Client: The target is the putative damage-inducible protein DinB from Aquimarina: MNIKDSIKKYDEVFEGEPWFGISMLKSLEHIPILFWDKKPNKVSHSISELVYHLIDWRGFVIEKLKGNKAFDIELNSEKDWRKDVSIQNEKEKKKILEELIETQNIICELLLAKPNSWLNEQVAGRQYRNEYMISGVIQHDIYHLGQINMVYSQLK

The starting antibody Fv is: VH: QVQLVQSGAEVRKPGASVTVSCKTSGYTFNTGNIVWVRQAPGQGLEWMGVINSGDGETYFAQKFKGRVTLTRDTSTSTVFMELSSLRSDDTAIYYCARGVNVGGDTQGVGILQFWGQGTLVTVSS VL: DIVMTQSPLSLPVTPGEAASISCRSSQSLLNEDDDDNLDWYLQKPGQSPQLLIYLDEIRFTGVPHRFSGSGSGTEFTLKISRVEAEDVGVYYCMQSLEGPTFGQGTKVEIK

The predicted pose of the binder on its target:
């Protein structure tokens, strides 16, 4: 899978017409704001928490695309899962969706500037290749999109 | 959010010079290119030149060599386009755009992802 | 200079119909990675141009799925599967393989 194909796949999942159904952005736009901060049980994440989590891990990918060896997100830390998130109205929902869209644009721009050979190089400061990370961020969107849709279904 | 904000409309007489500014925000200034494209009234788009924001290297369309100067001010994240020896057929809307080169290509302007609002320059006697 | 030729130059459409715009280059636009350096821009009335499609077939962020690009080498097509009123404007192809050149533009308007 080359750079061009990676960008195409990422776009399809994010705002296109993926094979599995509804894209990330369309799903989030469809879910009424009043469900965004609610949790279906004590151990689940809210939609708001999931959206911030997606943004933050997209931020990790952006830093690695820029070659930042030292940047890391410690698993289960506040950088992995922000505490006390709240998205209370349509204006705030629109603002956070614009932030998510901005991460998509930045990732695709940084990928576009890479030669195909870069995919076989190691991620800055990691023991795996860039192809693994880029495939992983696409998979991460799909994984959490499934959770977002399940959370919404459980809340009504 | 990436924004390119251009200076206001200008009126000049033939033989004069004009400078249009392009102030950028929402990204690291020293990345990518700033590309200048013009559009005469009722006409299509015409590339004029490019400045690399990082190293300041410039390339110009042959038609504009010797008449166009591109400069940058990294402290204000601004690019300036000066067009000299103006003629009436230089009347056009002048756009700046941010270009991102593909796969390490250093000679092209790249993909013009974000555009300024345009600056009308009118050259008349 | 690479010459870019668009057809048609004027394209009246009814909302909900498909539209197709051709772009032909005087030489191949393939780069060393076998990517076509052909981009599509839309200029809506009174606005700056905006990127729709780059590298022949990749939609820019925010561009609706009804827009698609295809082709290779010297012949390229932009398709709009179901034209909406907001799609009115002038469409330009551009090559970025070398000093860029634009097609003449295709004006899409509601009839």
């Amino acid at each position: 899978m080359n750079i061009k194909d990676s960008i195409k796949k990422y776009d399809e999942v994010f705002e296109g017409e993926p094979w599995f159904g509804i894209s990330m952005l369309k799903s989030l736009e469809h879910i009424p704001i009043l469900f965004w901060d609610k949790k279906p049980n004590k151990v689940s994440h809210s939609i708001s928490e999931l959206v911030y989590h997606l943004i933050d891990w997209r931020g990790f990918v952006i830093e690695k695309l820029k070659g930042n060896k030292a940047f890391d997100i410690e698993l289960n830390s506040e950088k992995d899962w922000r505490k006390d998130v709240s998205i209370q109205n349509e204006k705030e929902k629109k603002k956070i969706l614009e932030e998510l869209i901005e991460t998509q644009n930045i990732i695709c721009e940084l990928l576009l500037a890479k030669p195909n050979s870069w995919l076989n190089e190691q991620v800055a400061g990691r023991q795996y290749r860039n192809e693994y990370m880029i495939s992983g961020v696409i998979q991460h969107d799909i994984y959490h999109l499934g959770q977002i849709n399940m959370v919404y279904s459980q809340l009504k | 959010q990436v924004q390119l904000v251009q200076s206001g409309a200008e009126v000049r007489k033939p033989g004069a010079s004009v400078t249009v500014s392009c102030k950028t925000s929402g990204y690291t200034f020293n990345t990518g290119n700033i590309v200048w494209v013009r559009q005469a009234p009722g006409q299509g788009l015409e590339w004029m030149g490019v400045i690399n924001s990082g190293d300041g290297e410039t390339y110009f369309a042959q038609k504009f060599k010797g008449r166009v100067t591109l400069t940058r001010d990294t402290s204000t994240s601004t690019v300036f386009m000066e067009l000299s020896s103006l003629r009436s057929d230089d009347t056009a809307i002048y756009y700046c755009a941010r270009g991102v080169n593909v796969g390490g290509d250093t000679q092209g302007v790249g993909i013009l992802q974000f555009w300024g609002q345009g600056t009308l320059v009118t050259v008349s006697s | 200079d690479i010459v870019m030729t668009q057809s048609p130059l004027s394209l009246p459409v009814t909302p909900g119909e498909a539209a197709s715009i051709s772009c032909r280059s005087s030489q191949s636009l393939l780069n060393e990675d076998d990517d076509d350096n052909l981009d599509w821009y839309l200029q809506k009335p009174g606005q700056s141009p905006q990127l729709l499609i780059y590298l022949d077939e990749i939609r820019f962020t925010g561009v609706p799925h009804r827009f698609s690009g295809s082709g290779s080498g010297t012949e390229f097509t932009l398709k709009i599967s179901r034209v909406e009123a907001e799609d009115v404007g002038v469409y330009y192809c551009m090559q970025s393989l070398e000093g860029p050149t634009f097609g003449q533009g295709t004006k899409v308007e509601i009839k």

Consultant: All structures and binding changes here are predictions, not measurements.

Client: Numbering each chain sequentially, heavy-chain Val100 rests against target Glu109. Is valine 100 to asparagine tolerated without loss of affinity?

Consultant: Yes, predicted affinity is about unchanged, and the working design keeps valine. Asparagine preserves the contact and hydrogen-bonds to Glu109's backbone, perhaps just repaying the cost of shedding water.

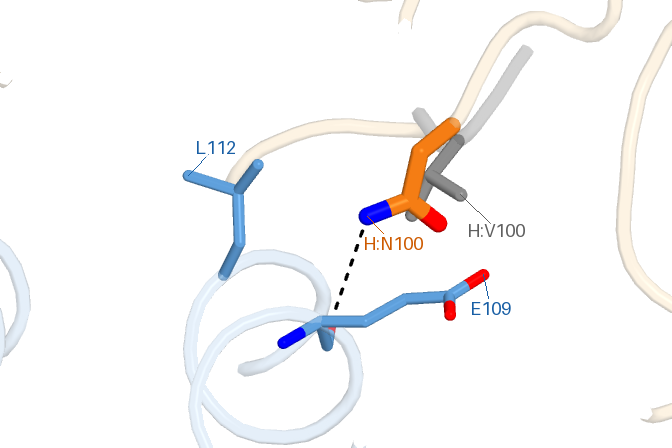
Heavy-chain valine 100 to asparagine near target Glu109 and Leu112, with the old side chain gray, the new orange and the target blue. Dashes in these pictures mark polar contacts in a single prediction; the text goes by what most predictions agree on, which may be fewer bonds.

Client: Heavy-chain Gly103 shares a backbone hydrogen bond with target Leu112, and light-chain Glu57 forms salt bridges with target Lys4 and Lys8. How does binding shift with glycine 103 to valine plus glutamate 57 to methionine?

Consultant: Downward in the prediction, so neither is kept. Both new residues only graze the target. Losing the backbone bond and salt bridges probably outweighs a new hydrogen bond from light-chain Asp33 to target Asn116.

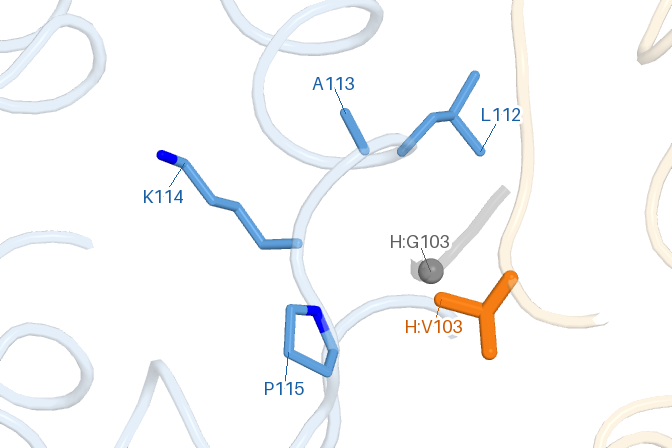
Heavy-chain glycine 103 to valine, with target Leu112 through Pro115.

Client: Heavy-chain Arg98 forms a salt bridge with target Glu109, and light-chain Tyr54 lies against target Leu112. Rate arginine 98 to threonine with tyrosine 54 to aspartate.

Consultant: Strongly negative for predicted affinity, so both are dropped. No reliable bound structure emerges. Threonine lacks the positive charge and aspartate suits a leucine neighbour poorly, so either could be responsible.

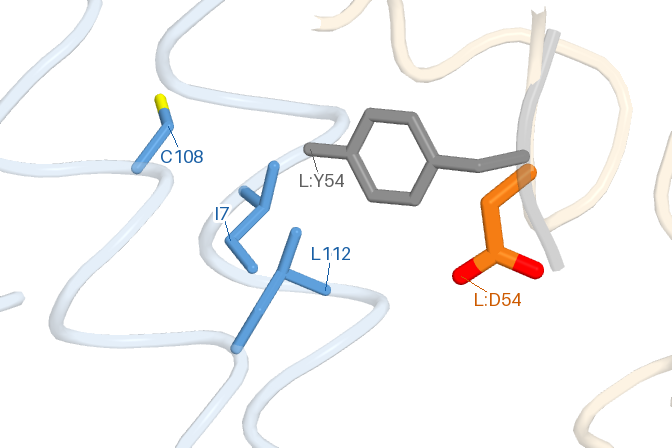
Light-chain tyrosine 54 to aspartate, with target Ile7, Cys108 and Leu112.

Client: Beside light-chain Tyr54, Leu55 hydrogen-bonds through its backbone to target Lys4. Is tyrosine 54 to asparagine with leucine 55 to tryptophan favourable?

Consultant: No, predicted binding falls sharply, and the design is discarded. Its placement is uncertain, but removing the ring from target Leu112 or crowding in tryptophan could explain the fall.

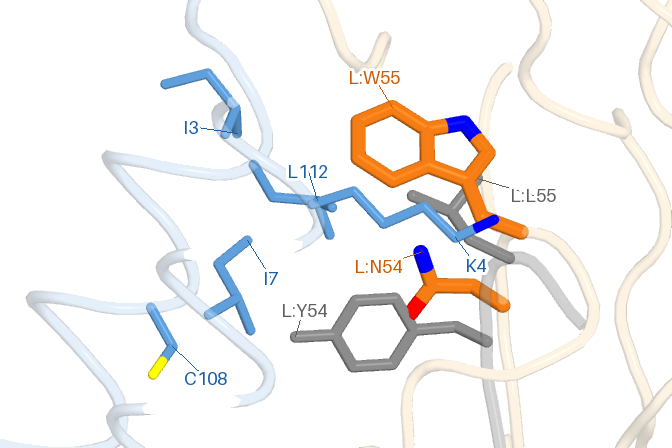
Light-chain tyrosine 54 to asparagine and leucine 55 to tryptophan, with target Lys4, Ile7 and Leu112.

Client: Light-chain Asp35 just brushes target Lys4. Is aspartate 35 to glutamate bad news?

Consultant: No, good news: predicted binding rises, and this becomes the working design. The longer side chain only skims target Ile3, Lys4 and Asn116, so the contacts don't explain the gain.

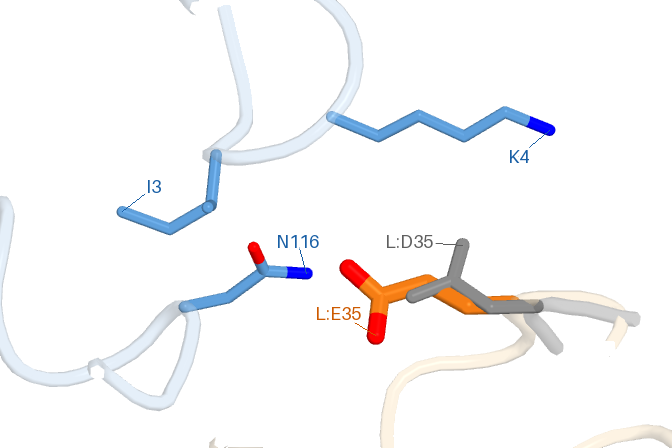
Light-chain aspartate 35 to glutamate, with target Ile3, Lys4 and Asn116.

Client: Heavy-chain Gly103 has its backbone bond, and light-chain Ile58 nestles against target Lys4 and Ile7. Are glycine 103 to serine and isoleucine 58 to serine tolerated together?

Consultant: No, much predicted affinity is lost, so neither stays. The binding arrangement becomes uncertain. Serine probably cannot replace isoleucine's hydrophobic contact, though either mutation may contribute.

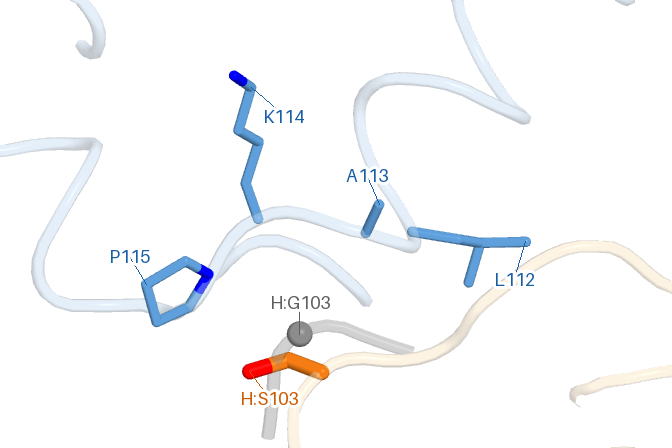
Heavy-chain glycine 103 to serine, with target Leu112 through Pro115.

Client: Heavy-chain Thr28 makes no lasting contact. How does binding shift with threonine 28 to proline, plus isoleucine 58 to histidine at that light-chain site?

Consultant: Steeply downward in the prediction, and both are dropped. Again there is no dependable complex. Both designs replacing Ile58 suggest target Ile7 favors an aliphatic neighbour, although neither isolates that mutation.

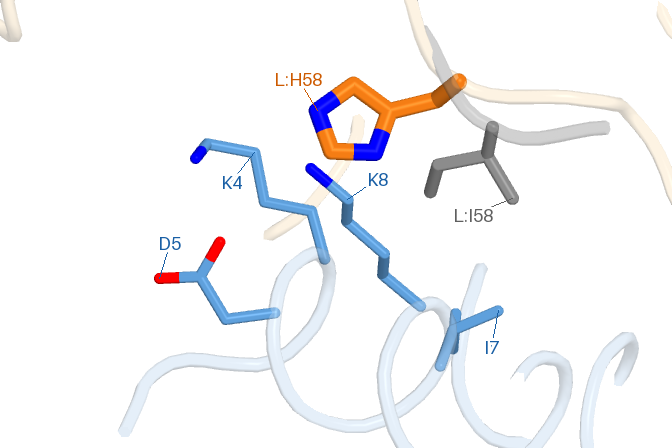
Light-chain isoleucine 58 to histidine, with target Lys4, Ile7 and Lys8.

Client: Heavy-chain Gly26 grazes target Glu102, and heavy-chain Asn101 grazes target Leu112 and Ala113. Rate glycine 26 to aspartate with asparagine 101 to valine.

Consultant: Positive, the prediction says, and both join the working design. Asp26 has no lasting contact and Val101 remains peripheral, so the interface offers no clear reason.

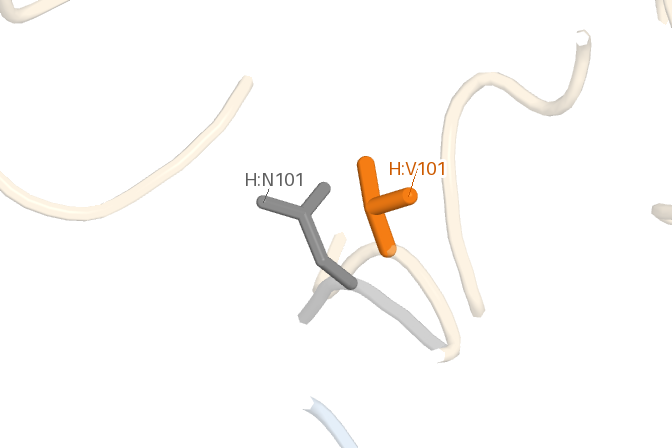
Heavy-chain asparagine 101 to valine, with no target residue near enough to draw.

Client: Heavy-chain Gln113 skims target Glu109 and Leu112, while heavy-chain Gly103 bonds to Leu112's backbone. Is glycine 103 to asparagine with glutamine 113 to phenylalanine favourable?

Consultant: Yes, predicted binding improves, and both carry forward. Asn103 keeps the backbone bond and lies along target Ala113, Lys114 and Pro115, while Phe113 covers Glu109 and Leu112. That added surface probably outweighs lost contacts, including those of heavy-chain Val102 and Ile111 with Leu112.

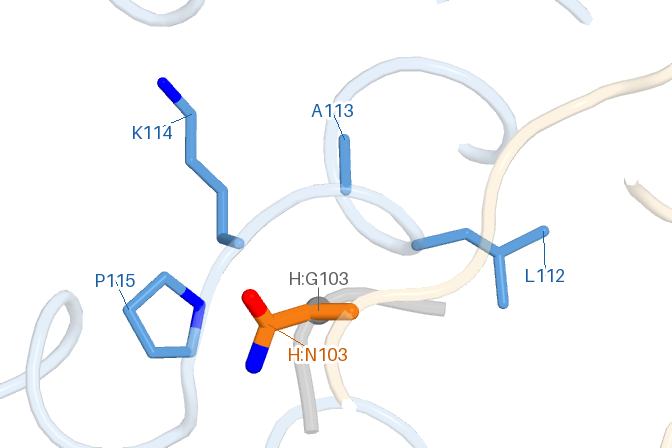
Heavy-chain glycine 103 to asparagine, with target Leu112 through Pro115.

Client: Heavy-chain Tyr27 leans on target Ile106. Is tyrosine 27 to aspartate, with phenylalanine 113 to serine at that new heavy-chain contact, bad news?

Consultant: Yes, predicted binding suffers, so both rings stay. Asp27 loses contact, Ser113 only brushes target Glu109, and heavy-chain Val100 leaves target Leu112. Less hydrophobic contact is the likely cost, despite some light-chain gains.

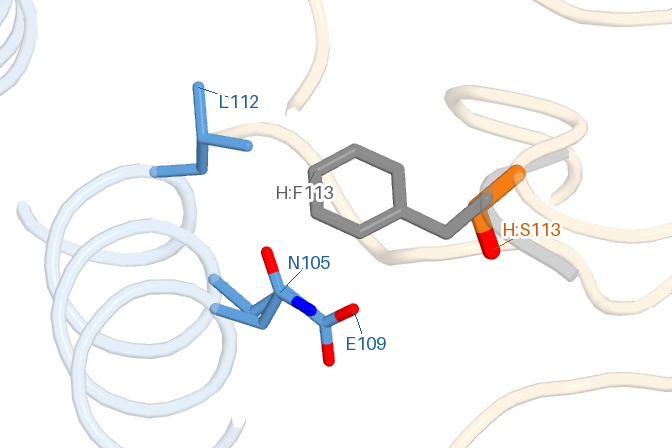
Heavy-chain phenylalanine 113 to serine, with target Asn105, Glu109 and Leu112.

Client: Light-chain Asp33 and Glu35 lightly touch target Asn116 and Lys4, respectively. Are aspartate 33 to glutamate and glutamate 35 to asparagine tolerated?

Consultant: Yes, predicted affinity even improves, and the working design takes both. Glu33 meets target Pro115 and hydrogen-bonds with Asn116's backbone and side chain, while heavy-chain Asn103 gains a bond to target Ala113's backbone. Asn35 stays marginal. Glutamate's longer reach plausibly helps, though the mutations aren't separated.

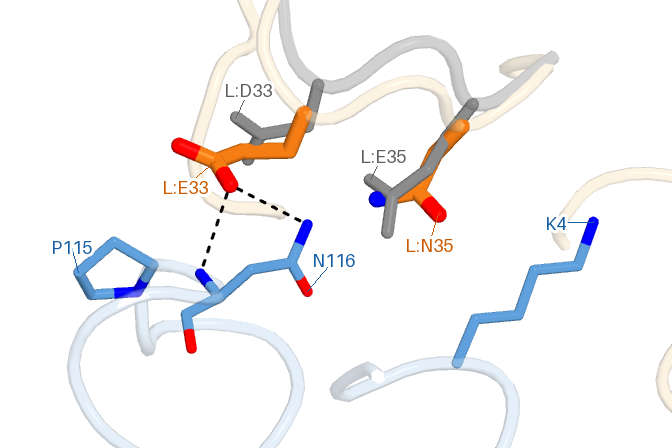
Light-chain aspartate 33 to glutamate and glutamate 35 to asparagine, with target Lys4, Pro115 and Asn116.

Client: Heavy-chain Gly32 has no stable contact, and light-chain Glu57 pairs with target Lys4 and Lys8. How does binding shift with glycine 32 to tyrosine plus glutamate 57 to serine?

Consultant: Predicted binding hardly shifts, so the working design stands. Tyr32 stays uninvolved, while Ser57 hydrogen-bonds to both lysines, as methionine could not. Those bonds, with added contacts at target Ile106 and Leu112, may offset the missing charge.

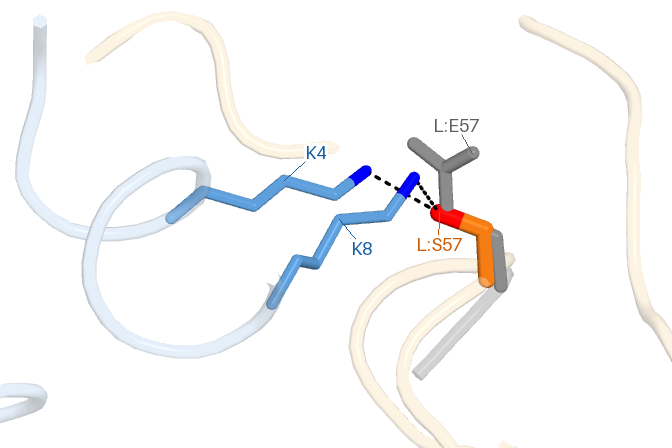
Light-chain glutamate 57 to serine, with target Lys4 and Lys8.

Client: Heavy-chain Val102 now grazes target Leu112, and light-chain Leu55 has its backbone bond to target Lys4. Rate valine 102 to asparagine with leucine 55 to asparagine.

Consultant: Negative for predicted affinity, and neither is kept. Both contacts persist, leaving the decline unexplained.

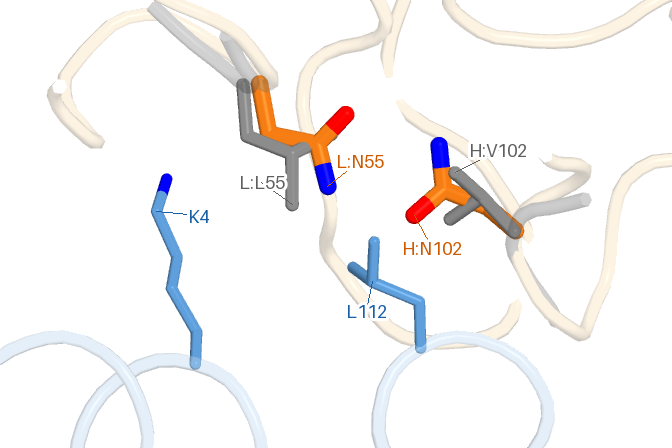
Heavy-chain valine 102 to asparagine and light-chain leucine 55 to asparagine, with target Lys4 and Leu112.

Client: Heavy-chain Val102 and light-chain Tyr54 both border target Leu112. Is valine 102 to serine with tyrosine 54 to arginine favourable?

Consultant: No, predicted binding drops heavily, and both are rejected. Ser102 stays peripheral. Arg54 forms a salt bridge with target Asp11 but leaves Leu112, and the hydrogen bonds to target Ala113 and Lys4 disappear. A new charge pair apparently cannot make up for all that.

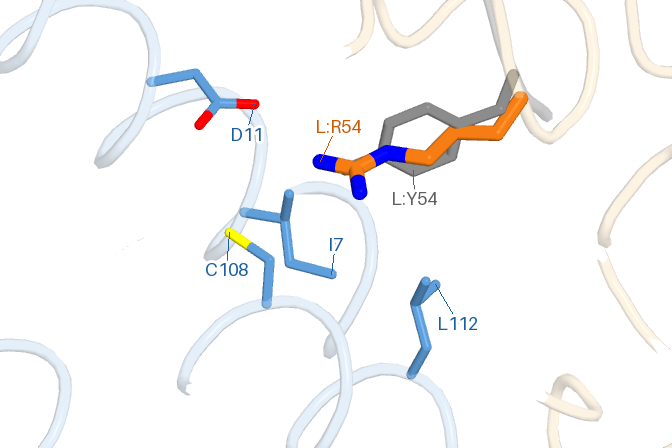
Light-chain tyrosine 54 to arginine, with target Ile7, Asp11 and Leu112.

Client: Heavy-chain Tyr27 contacts target Ile106, and heavy-chain Thr28 brushes target Glu109. Is tyrosine 27 to isoleucine with threonine 28 to lysine bad news?

Consultant: No, it's neutral in the prediction, and the working design is unchanged. Neither new residue holds a contact. Tyr27 therefore seems dispensable, which points to Phe113 as the costlier loss when both rings were removed.

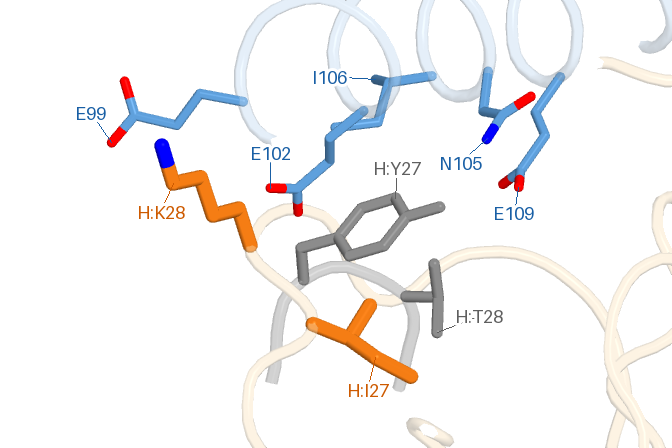
Heavy-chain tyrosine 27 to isoleucine and threonine 28 to lysine, with target Glu102, Ile106 and Glu109.

Client: Heavy-chain Val102 skims target Leu112, and heavy-chain Asn103 bonds to the backbones of target Leu112 and Ala113. Are valine 102 to phenylalanine and asparagine 103 to isoleucine tolerated?

Consultant: No, predicted affinity is lost, so neither stays. Phe102 settles against Leu112, and Ile103 keeps the backbone bond and surface contacts. However, isoleucine's side chain cannot hydrogen-bond to Ala113, which may explain the decline.

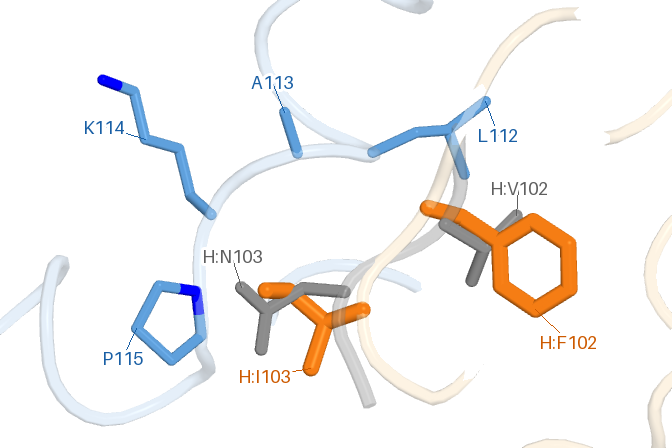
Heavy-chain valine 102 to phenylalanine and asparagine 103 to isoleucine, with target Leu112 through Pro115.

Client: Which design is best overall?

Consultant: The one with heavy-chain Asp26, Val101, Asn103 and Phe113 and light-chain Glu33 and Asn35. Its modelled interface is confident, and its predicted binding far exceeds the starting design's: VH: QVQLVQSGAEVRKPGASVTVSCKTSDYTFNTGNIVWVRQAPGQGLEWMGVINSGDGETYFAQKFKGRVTLTRDTSTSTVFMELSSLRSDDTAIYYCARGVVVNGDTQGVGILFFWGQGTLVTVSS VL: DIVMTQSPLSLPVTPGEAASISCRSSQSLLNEEDNDNLDWYLQKPGQSPQLLIYLDEIRFTGVPHRFSGSGSGTEFTLKISRVEAEDVGVYYCMQSLEGPTFGQGTKVEIK

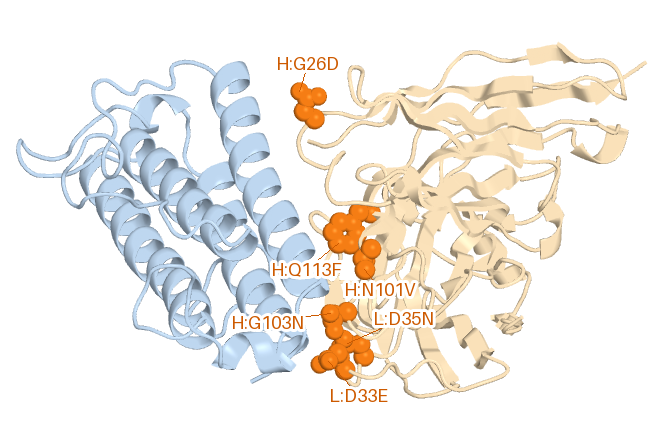
The final complex, target pale blue and binder pale orange, with side chains that differ from the start as orange spheres.

Client: What does this target want from a binder?

Consultant: The predictions favor hydrophobic cover for target Leu112, from light-chain Tyr54 and heavy-chain Val100 and Phe113, and aliphatic light-chain Ile58 against target Ile7. They favor hydrogen-bonding side chains along the target's Leu112 to Asn116 stretch, namely heavy-chain Asn103 and light-chain Glu33. Heavy-chain Arg98 supplies a positive charge for target Glu109, while light-chain position 57 suits an acidic or hydrogen-bonding partner for target Lys4 and Lys8.

They argue against replacing light-chain Tyr54 or Ile58 with the polar or charged residues tried, shrinking heavy-chain Phe113, or trading hydrogen bonds for hydrophobic bulk. Most of these mutations came in pairs, so each position's share remains an inference.